# A minibinder for a Leifsonia carrier domain

The target is the carrier domain-containing protein from Leifsonia sp. AK011.

Target sequence: MAQQIKMSATAIELEFEEAAPDASHGGAPVVDRFGMPLTPNAARMMPVATLQAAMSKALAHLKRTTPAELLKGGAGSADGTSALDSIEVIWLLAKMKRAFGHSVLDLSNVPRSQWSTLGAVSALVHDAIAEMP

Starting binder sequence: MKKSEVVEEIKEIVKALVKIIRKHDPGFDPETLRKKLRKFLENIRDEMDDEEFEILLKYIDEI

Predicted complex (target, then binder):
């Protein structure tokens, strides 16, 4: 009965996020259907764990899978999060650049090892957002 | 307005991808890169119309 009331947490969560405004502040949506921030201010207010969860949902959508399946791929990494290829990372950054109207982070001079997993990317982006004017 | 902005924005994303991949993975095979970019474009297919998709496919073929 409890499982049926939830009915597919992923499907309900996605539909709820598209249909409802951010209840904590009301008004226009500050996150997309995955929870990715739509404005620099929304991004600054977002704990790193929340940002990571949103990126996981967006990546799961891109890869035609679920966040749970994506997490299984992280079992072998040092931080327990999914290994990401370069295209996946650039796509995540591009979504934020499109939403913000400017680049969040330039990876050209960042050693590959610092953005090789979902956890590392989330932390790097979170720190970059804190440095934005 | 949207059409022009979407195609140019995705072209800039692809340019950034190519630049970063060449810097971080200098042994990449260009045809393998094109296949990955086509799959990437297909995965975000719902973000563009048919005309935009065709323009970007041609752009990828030229890489």
């Amino acid at each position: 009965m409890a499982q049926q009331i939830k009915m597919s947490a992923t499907a309900i969560e996605l539909e709820f996020e598209e249909a409802a405004p951010d209840a904590s502040h009301g008004g226009a949506p500050v996150v997309d259907r995955f929870g990715m921030p739509l404005t620099p201010n929304a991004a600054r207010m977002m704990p790193v764990a929340t940002l990571q969860a949103a990126m996981s949902k967006a990546l799961a959508h891109l890869k035609r899978t679920t966040p749970a399946e994506l997490l299984k791929g992280g079992a072998g990494s040092a931080d327990g999060t999914s290994a990401l290829d370069s295209i996946e990372v650039i796509w995540l950054l591009a979504k934020m650049k499109r939403a913000f109207g400017h680049s969040v982070l330039d990876l050209s001079n960042v050693p590959r090892s610092q953005w090789s997993t979902l956890g590392a990317v989330s932390a790097l982006v979170h720190d970059a957002i804190a440095e934005m004017p | 307005m949207k059409k022009s902005e979407v195609v140019e924005e995705i072209k800039e994303i692809v340019k950034a991808l190519v630049k970063i991949i060449r810097k971080h993975d200098p042994g990449f095979d260009p045809e393998t890169l094109r296949k990955k970019l086509r799959k990437f474009l297909e995965n975000i297919r719902d973000e563009m119309d048919d005309e935009e998709f065709e323009i970007l496919l041609k752009y990828i073929d030229e890489i």

All structures and outcomes here are model predictions; none comes from an experiment.

## Contacts with the target's helices

Problem: What happens when the starting binder receives L17→A in helix 1 and N43→M in helix 2?

Solution: Predicted affinity increases greatly, and this variant becomes the current lead. The start has no reliable pose to compare. Now A17 grazes target I87 and I90, while M43 rests on target L62 and K63 and makes a backbone hydrogen bond with R64. Less crowding at 17 or more nonpolar contact at 43 could be responsible.

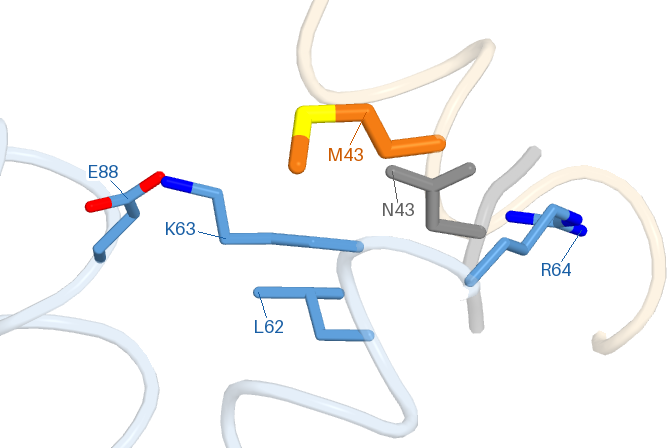
N43→M near target L62, K63, R64 and E88, with old side chains gray, new ones orange and target residues blue. Only one of the repeated predictions is pictured each time, with dashes for its possible hydrogen bonds; the text goes by what most predictions agree on, which may be fewer bonds.

Problem: How do K36→R and I44→F, both in helix 2, fare?

Solution: They come out far ahead in the prediction and are carried forward. R36 keeps the salt bridge to target D85 and adds a hydrogen bond to S86. Where I44 met target W91, the larger F44 also reaches I12 and L62, plausibly burying more nonpolar surface. The binder repositions, and its K19 pairs with target D106.

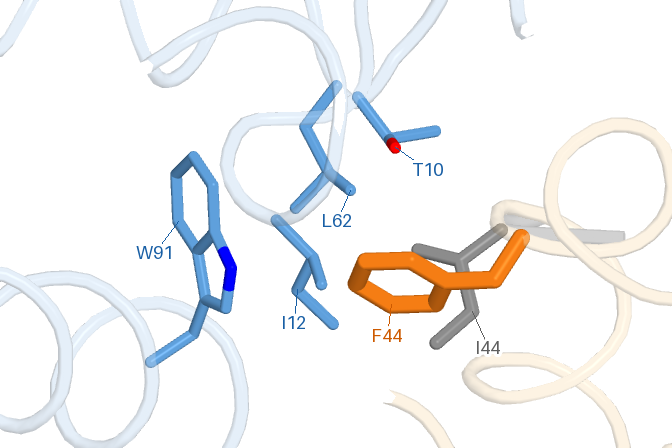
I44→F near target T10, I12, L62 and W91, with the old binder overlaid on the new pose.

Problem: What about I21→L in helix 1 with D25→E in the following loop?

Solution: The pair is predicted to be neutral and is not kept. As the pose moves, position 21 trades target S86 for I90, and E25 brushes S86, where D25 had no lasting contact. Binder H24 gains target S108 and W115, to no net benefit.

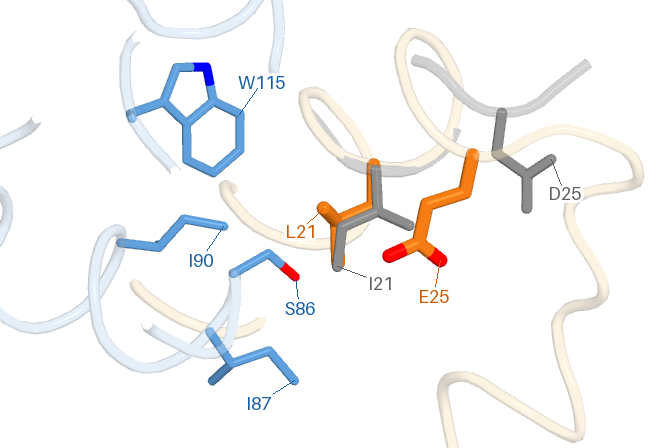
I21→L and D25→E near target S86, I87, I90 and W115.

## Along helix 1 and across to helix 2

Problem: What follows from E9→R in helix 1 and R38→K in helix 2?

Solution: Predicted affinity decreases, so the current lead stands. E9 forms a salt bridge with target R98; R9 puts a like charge there and, in an altered pose, reaches target F16. Neither residue at 38 holds a contact. Repulsion may contribute, but binder F44 also loses target I12.

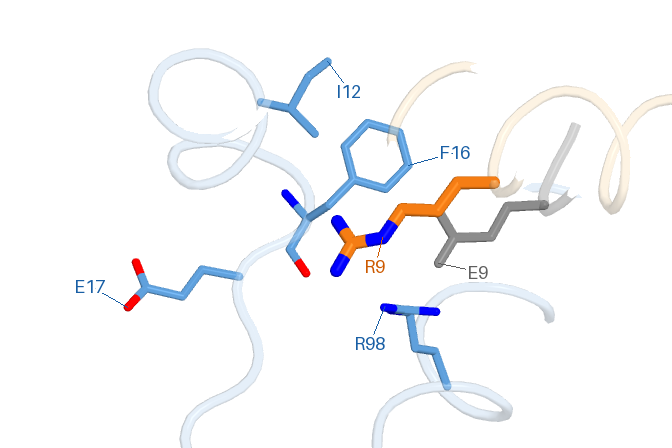
E9→R near target I12, F16, E17 and R98.

Problem: How does helix 1 take I13→N and I20→V?

Solution: The variant is predicted to be beneficial and becomes the current lead. I13 lies against target W91 and A94, whereas N13 only skims A94 and K97. V20 retains target I90, L107 and W115. Binder A17 settles onto target I90, K19 onto S108 and H24 onto W115. Shedding bulk may let the helix seat better, though neither edit is tested alone.

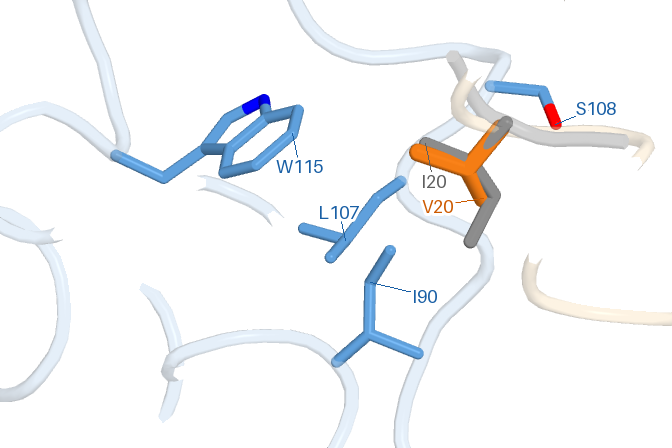
I20→V near target I90, L107, S108 and W115.

Problem: What do K23→P in helix 1 and F40→M in helix 2 do?

Solution: They come out far behind in the prediction. P23 gives up the lysine's contact with target S108, and the K19 salt bridge to target D106 disappears. M40 keeps target I87 and I90 but loses W91. Proline may distort the helix, and methionine lacks the ring that meets the tryptophan.

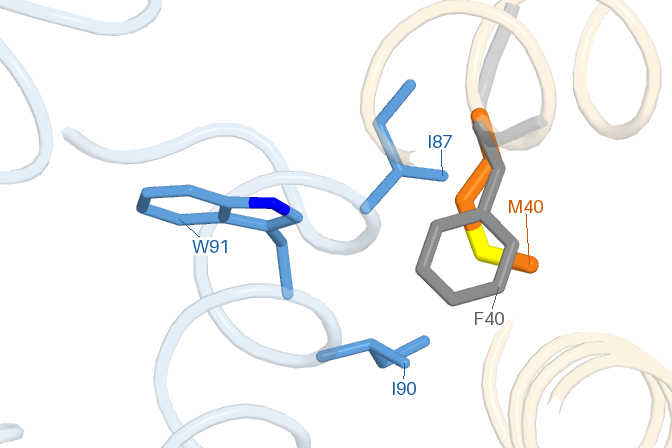
F40→M near target I87, I90 and W91.

Problem: Suppose E9→R comes with K3→D, also in helix 1?

Solution: Predicted affinity holds steady, and the current lead stays. Position 3 makes no lasting contact either way. R9 still leans on target R98 despite their like charges, and binder E47 loses its bridge to target K95. Repulsion at 9 therefore seems an incomplete explanation for the earlier drop.

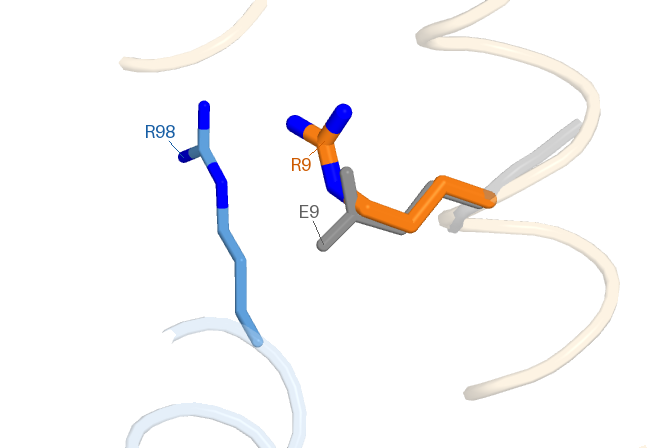
E9→R beside target R98.

## Charged and nonpolar patches

Problem: What comes of reversing two charges in helix 2, K39→E and E42→R?

Solution: The pair is predicted to be strongly deleterious, and no dependable pose remains. In the current lead, K39 lies on target I87 and E42 has no stable partner. A glutamate at 39 might be repelled by target D85, but there are no new contacts to judge by.

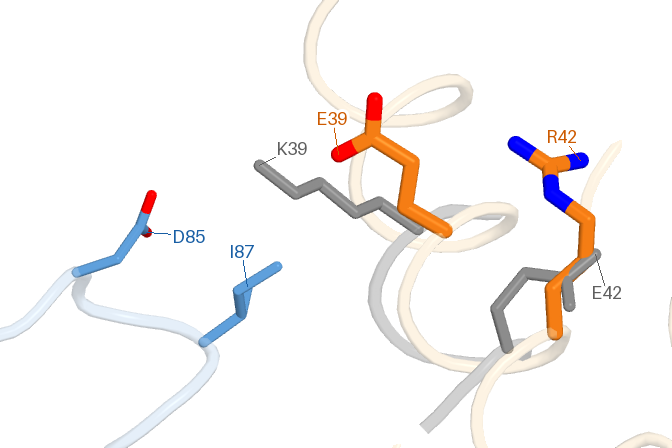
K39→E and E42→R near target D85 and I87, with the variant overlaid on the earlier design's pose.

Problem: What if A17→L and F44→I restore two starting residues?

Solution: Predicted affinity decreases sharply. L17 spreads from target I90 onto S86 and I87, but the pose moves and binder V20 loses I90. I44 only grazes target L62 and W91, where F44 sits firmly on W91 and A94. The likely reading is too much bulk at 17, too little at 44, or both.

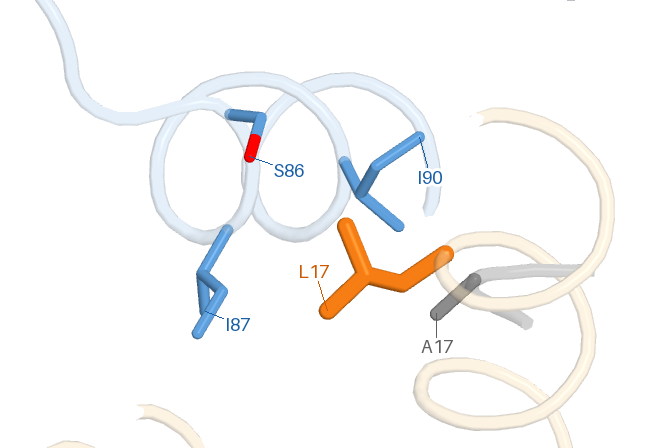
A17→L near target S86, I87 and I90.

Problem: How do K19→R in helix 1 and E47→Y in helix 2 compare?

Solution: This variant falls far behind in the prediction. R19 preserves the salt bridge to target D106 and hydrogen-bonds to S108. Y47 exchanges salt bridges with target K95 and R98 for a hydrogen bond to H61, and the displaced binder loses packing on target I87 and I90. Removing the acid from that basic patch is the likelier cost.

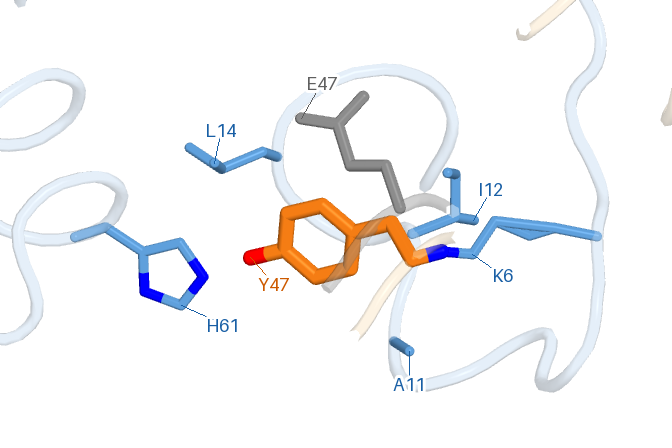
E47→Y near target K6, A11, I12, L14 and H61, with the old binder overlaid on the new pose.

Problem: And E9→R paired with V6→T in helix 1?

Solution: The prediction is neutral, leaving the current lead in place. Neither V6 nor T6 engages the target, and R9 again replaces the salt bridge to target R98 with a like-charge contact. That bridge appears dispensable in this design.

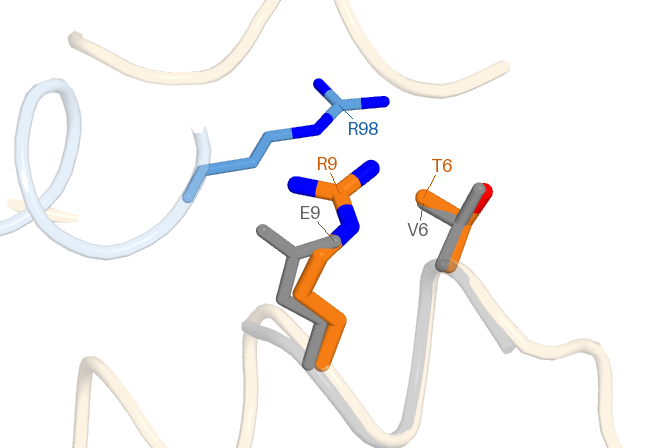
E9→R and V6→T, with target R98.

Problem: What results from E12→Q and A17→Y in helix 1?

Solution: Predicted affinity decreases steeply. Q12, like E12, just brushes target K97. Y17 adds target S86 and I87 to the alanine's I90, even hydrogen-bonding to S86. Yet binder V20 loses target I90 and K19 loses S108, as with L17, suggesting that bulk here wedges the helix away.

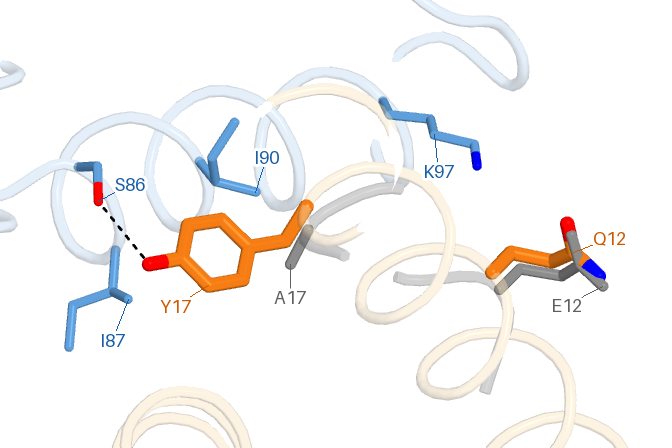
A17→Y and E12→Q near target S86, I87, I90 and K97.

Problem: How does helix 1 respond to E9→M and A17→M?

Solution: The edits are predicted to be highly deleterious, leaving no trustworthy pose. They remove the acid facing target R98 and enlarge the side chain on target I90. Since this lead tolerates arginine at 9, crowding at 17 is the stronger suspect.

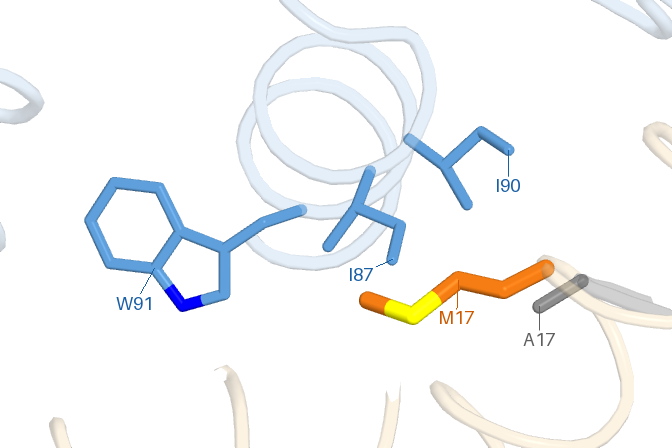
A17→M near target I87, I90 and W91.

## The target's loops and the I87 face

Problem: What do K23→Y in helix 1 and M43→Y in helix 2 bring?

Solution: They come out far behind in the prediction. Y23 still touches target S108, but binder K19 loses both D106 and S108. M43 in the current lead nestles among target L62, I87, E88 and W91; Y43 keeps only L62 of these and turns to K63 and R64. A rigid ring may fit that space less well than a flexible chain.

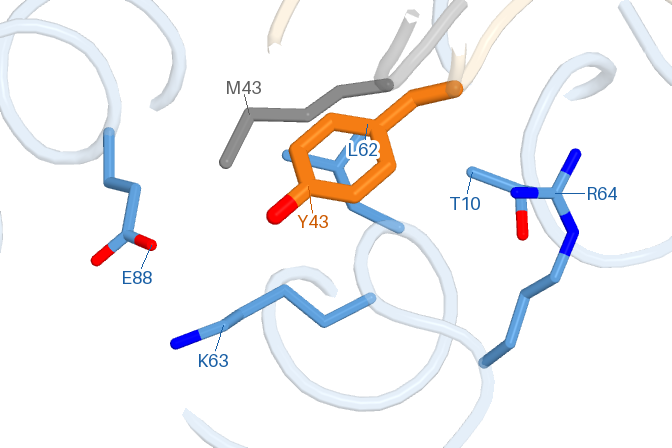
M43→Y near target T10, L62, K63, R64 and E88, with the old binder overlaid on the new pose.

Problem: What is the effect of K19→T and I21→R in helix 1?

Solution: Predicted affinity decreases by a wide margin. Short, uncharged T19 loses the bridge to target D106 and only skims S108. R21 abandons the isoleucine's light contacts with target S86, I87 and I90. Binder A17 and F40 also slip off I90, so both charge pairing and packing may suffer.

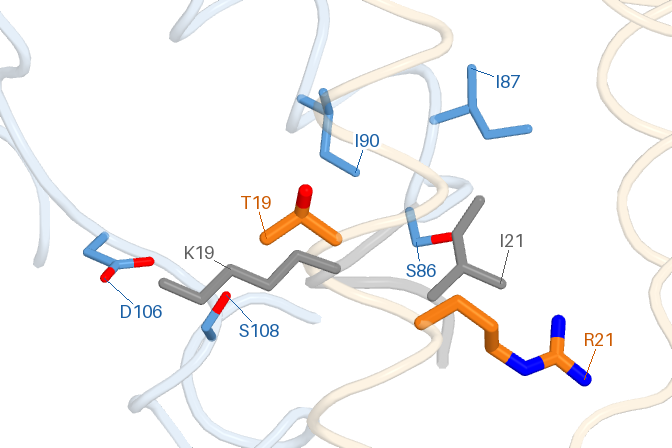
K19→T and I21→R near target S86, I87, I90, D106 and S108.

Problem: Where do I21→H in helix 1 and M43→W in helix 2 leave the design?

Solution: The prediction puts it far behind. H21 swaps light packing for a hydrogen bond to target S86. W43, like Y43, leaves target I87, E88 and W91 for K63 and R64, while binder A17 and F40 lose I90. Again, a ring at 43 may be a poor fit.

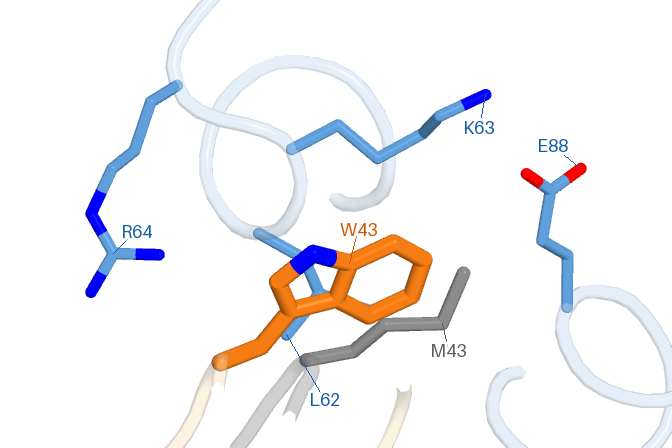
M43→W near target L62, K63, R64 and E88, with the old binder overlaid on the new pose.

Problem: What about R36→K and D46→E in helix 2?

Solution: Predicted affinity is essentially unchanged, and the edits are not kept. K36 holds the bridge to target D85, trading the S86 hydrogen bond for contact with I87. E46 reaches target H61, where D46 had no partner. Either positive residue seems to serve at 36.

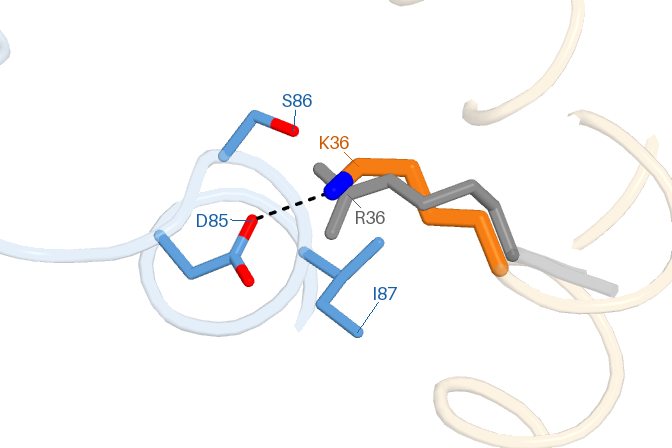
R36→K near target D85, S86 and I87.

Problem: How do E12→L and K23→M in helix 1 turn out?

Solution: They are predicted to be severely deleterious. L12 loses a faint contact with target K97. M23 stays on target S108, but the pose changes and binder K19 lets go of D106 and S108. Every replacement of K23 coincides with losing that salt bridge, though the contacts do not reveal why.

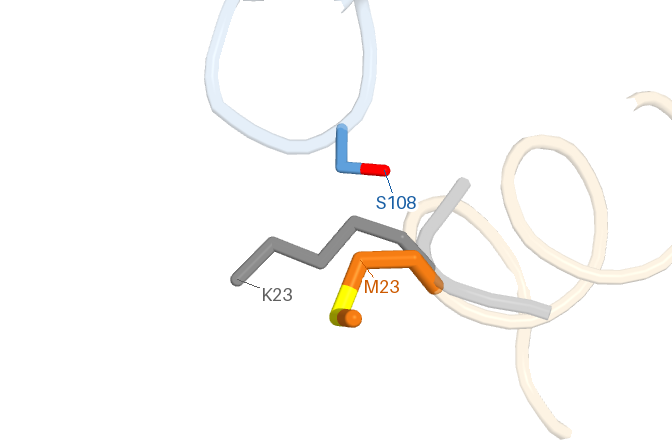
K23→M beside target S108.

## What this target wants from a binder

The best design carries I13→N, L17→A, I20→V, K36→R, N43→M and I44→F. It comes out far ahead of the start in the prediction, with a confidently modelled interface.

Final binder sequence: MKKSEVVEEIKENVKAAVKVIRKHDPGFDPETLRKRLRKFLEMFRDEMDDEEFEILLKYIDEI

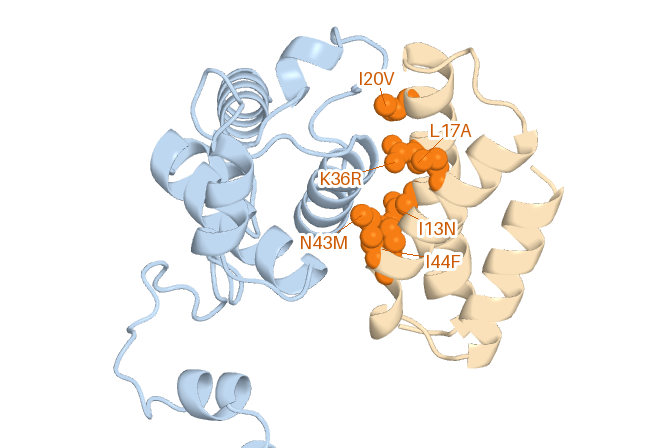
The final complex, with the target pale blue, the binder pale orange and side chains that differ from the start as orange spheres.

Because the edits come in pairs, preferences at single positions are inferences. The predictions favor a nonpolar core on target I87, I90 and W91, with phenylalanines at binder 40 and 44 and flexible methionine at 43. In helix 1, they favor tiny A17 against target I90 and compact V20 against I90, L107 and W115. Binder H24, never varied, hydrogen-bonds to the backbone of target L107 and V110.

Around this core, they favor positive residues at binder 19 and 36, facing target D106 and D85, and an acid at 47, facing K95 and R98. Lysines at 23 and 39 are best retained, while the charge at 9 seems to matter less. The predictions argue against bulk at 17, aromatic rings at 43, proline at 23, and trading core packing for an extra hydrogen bond.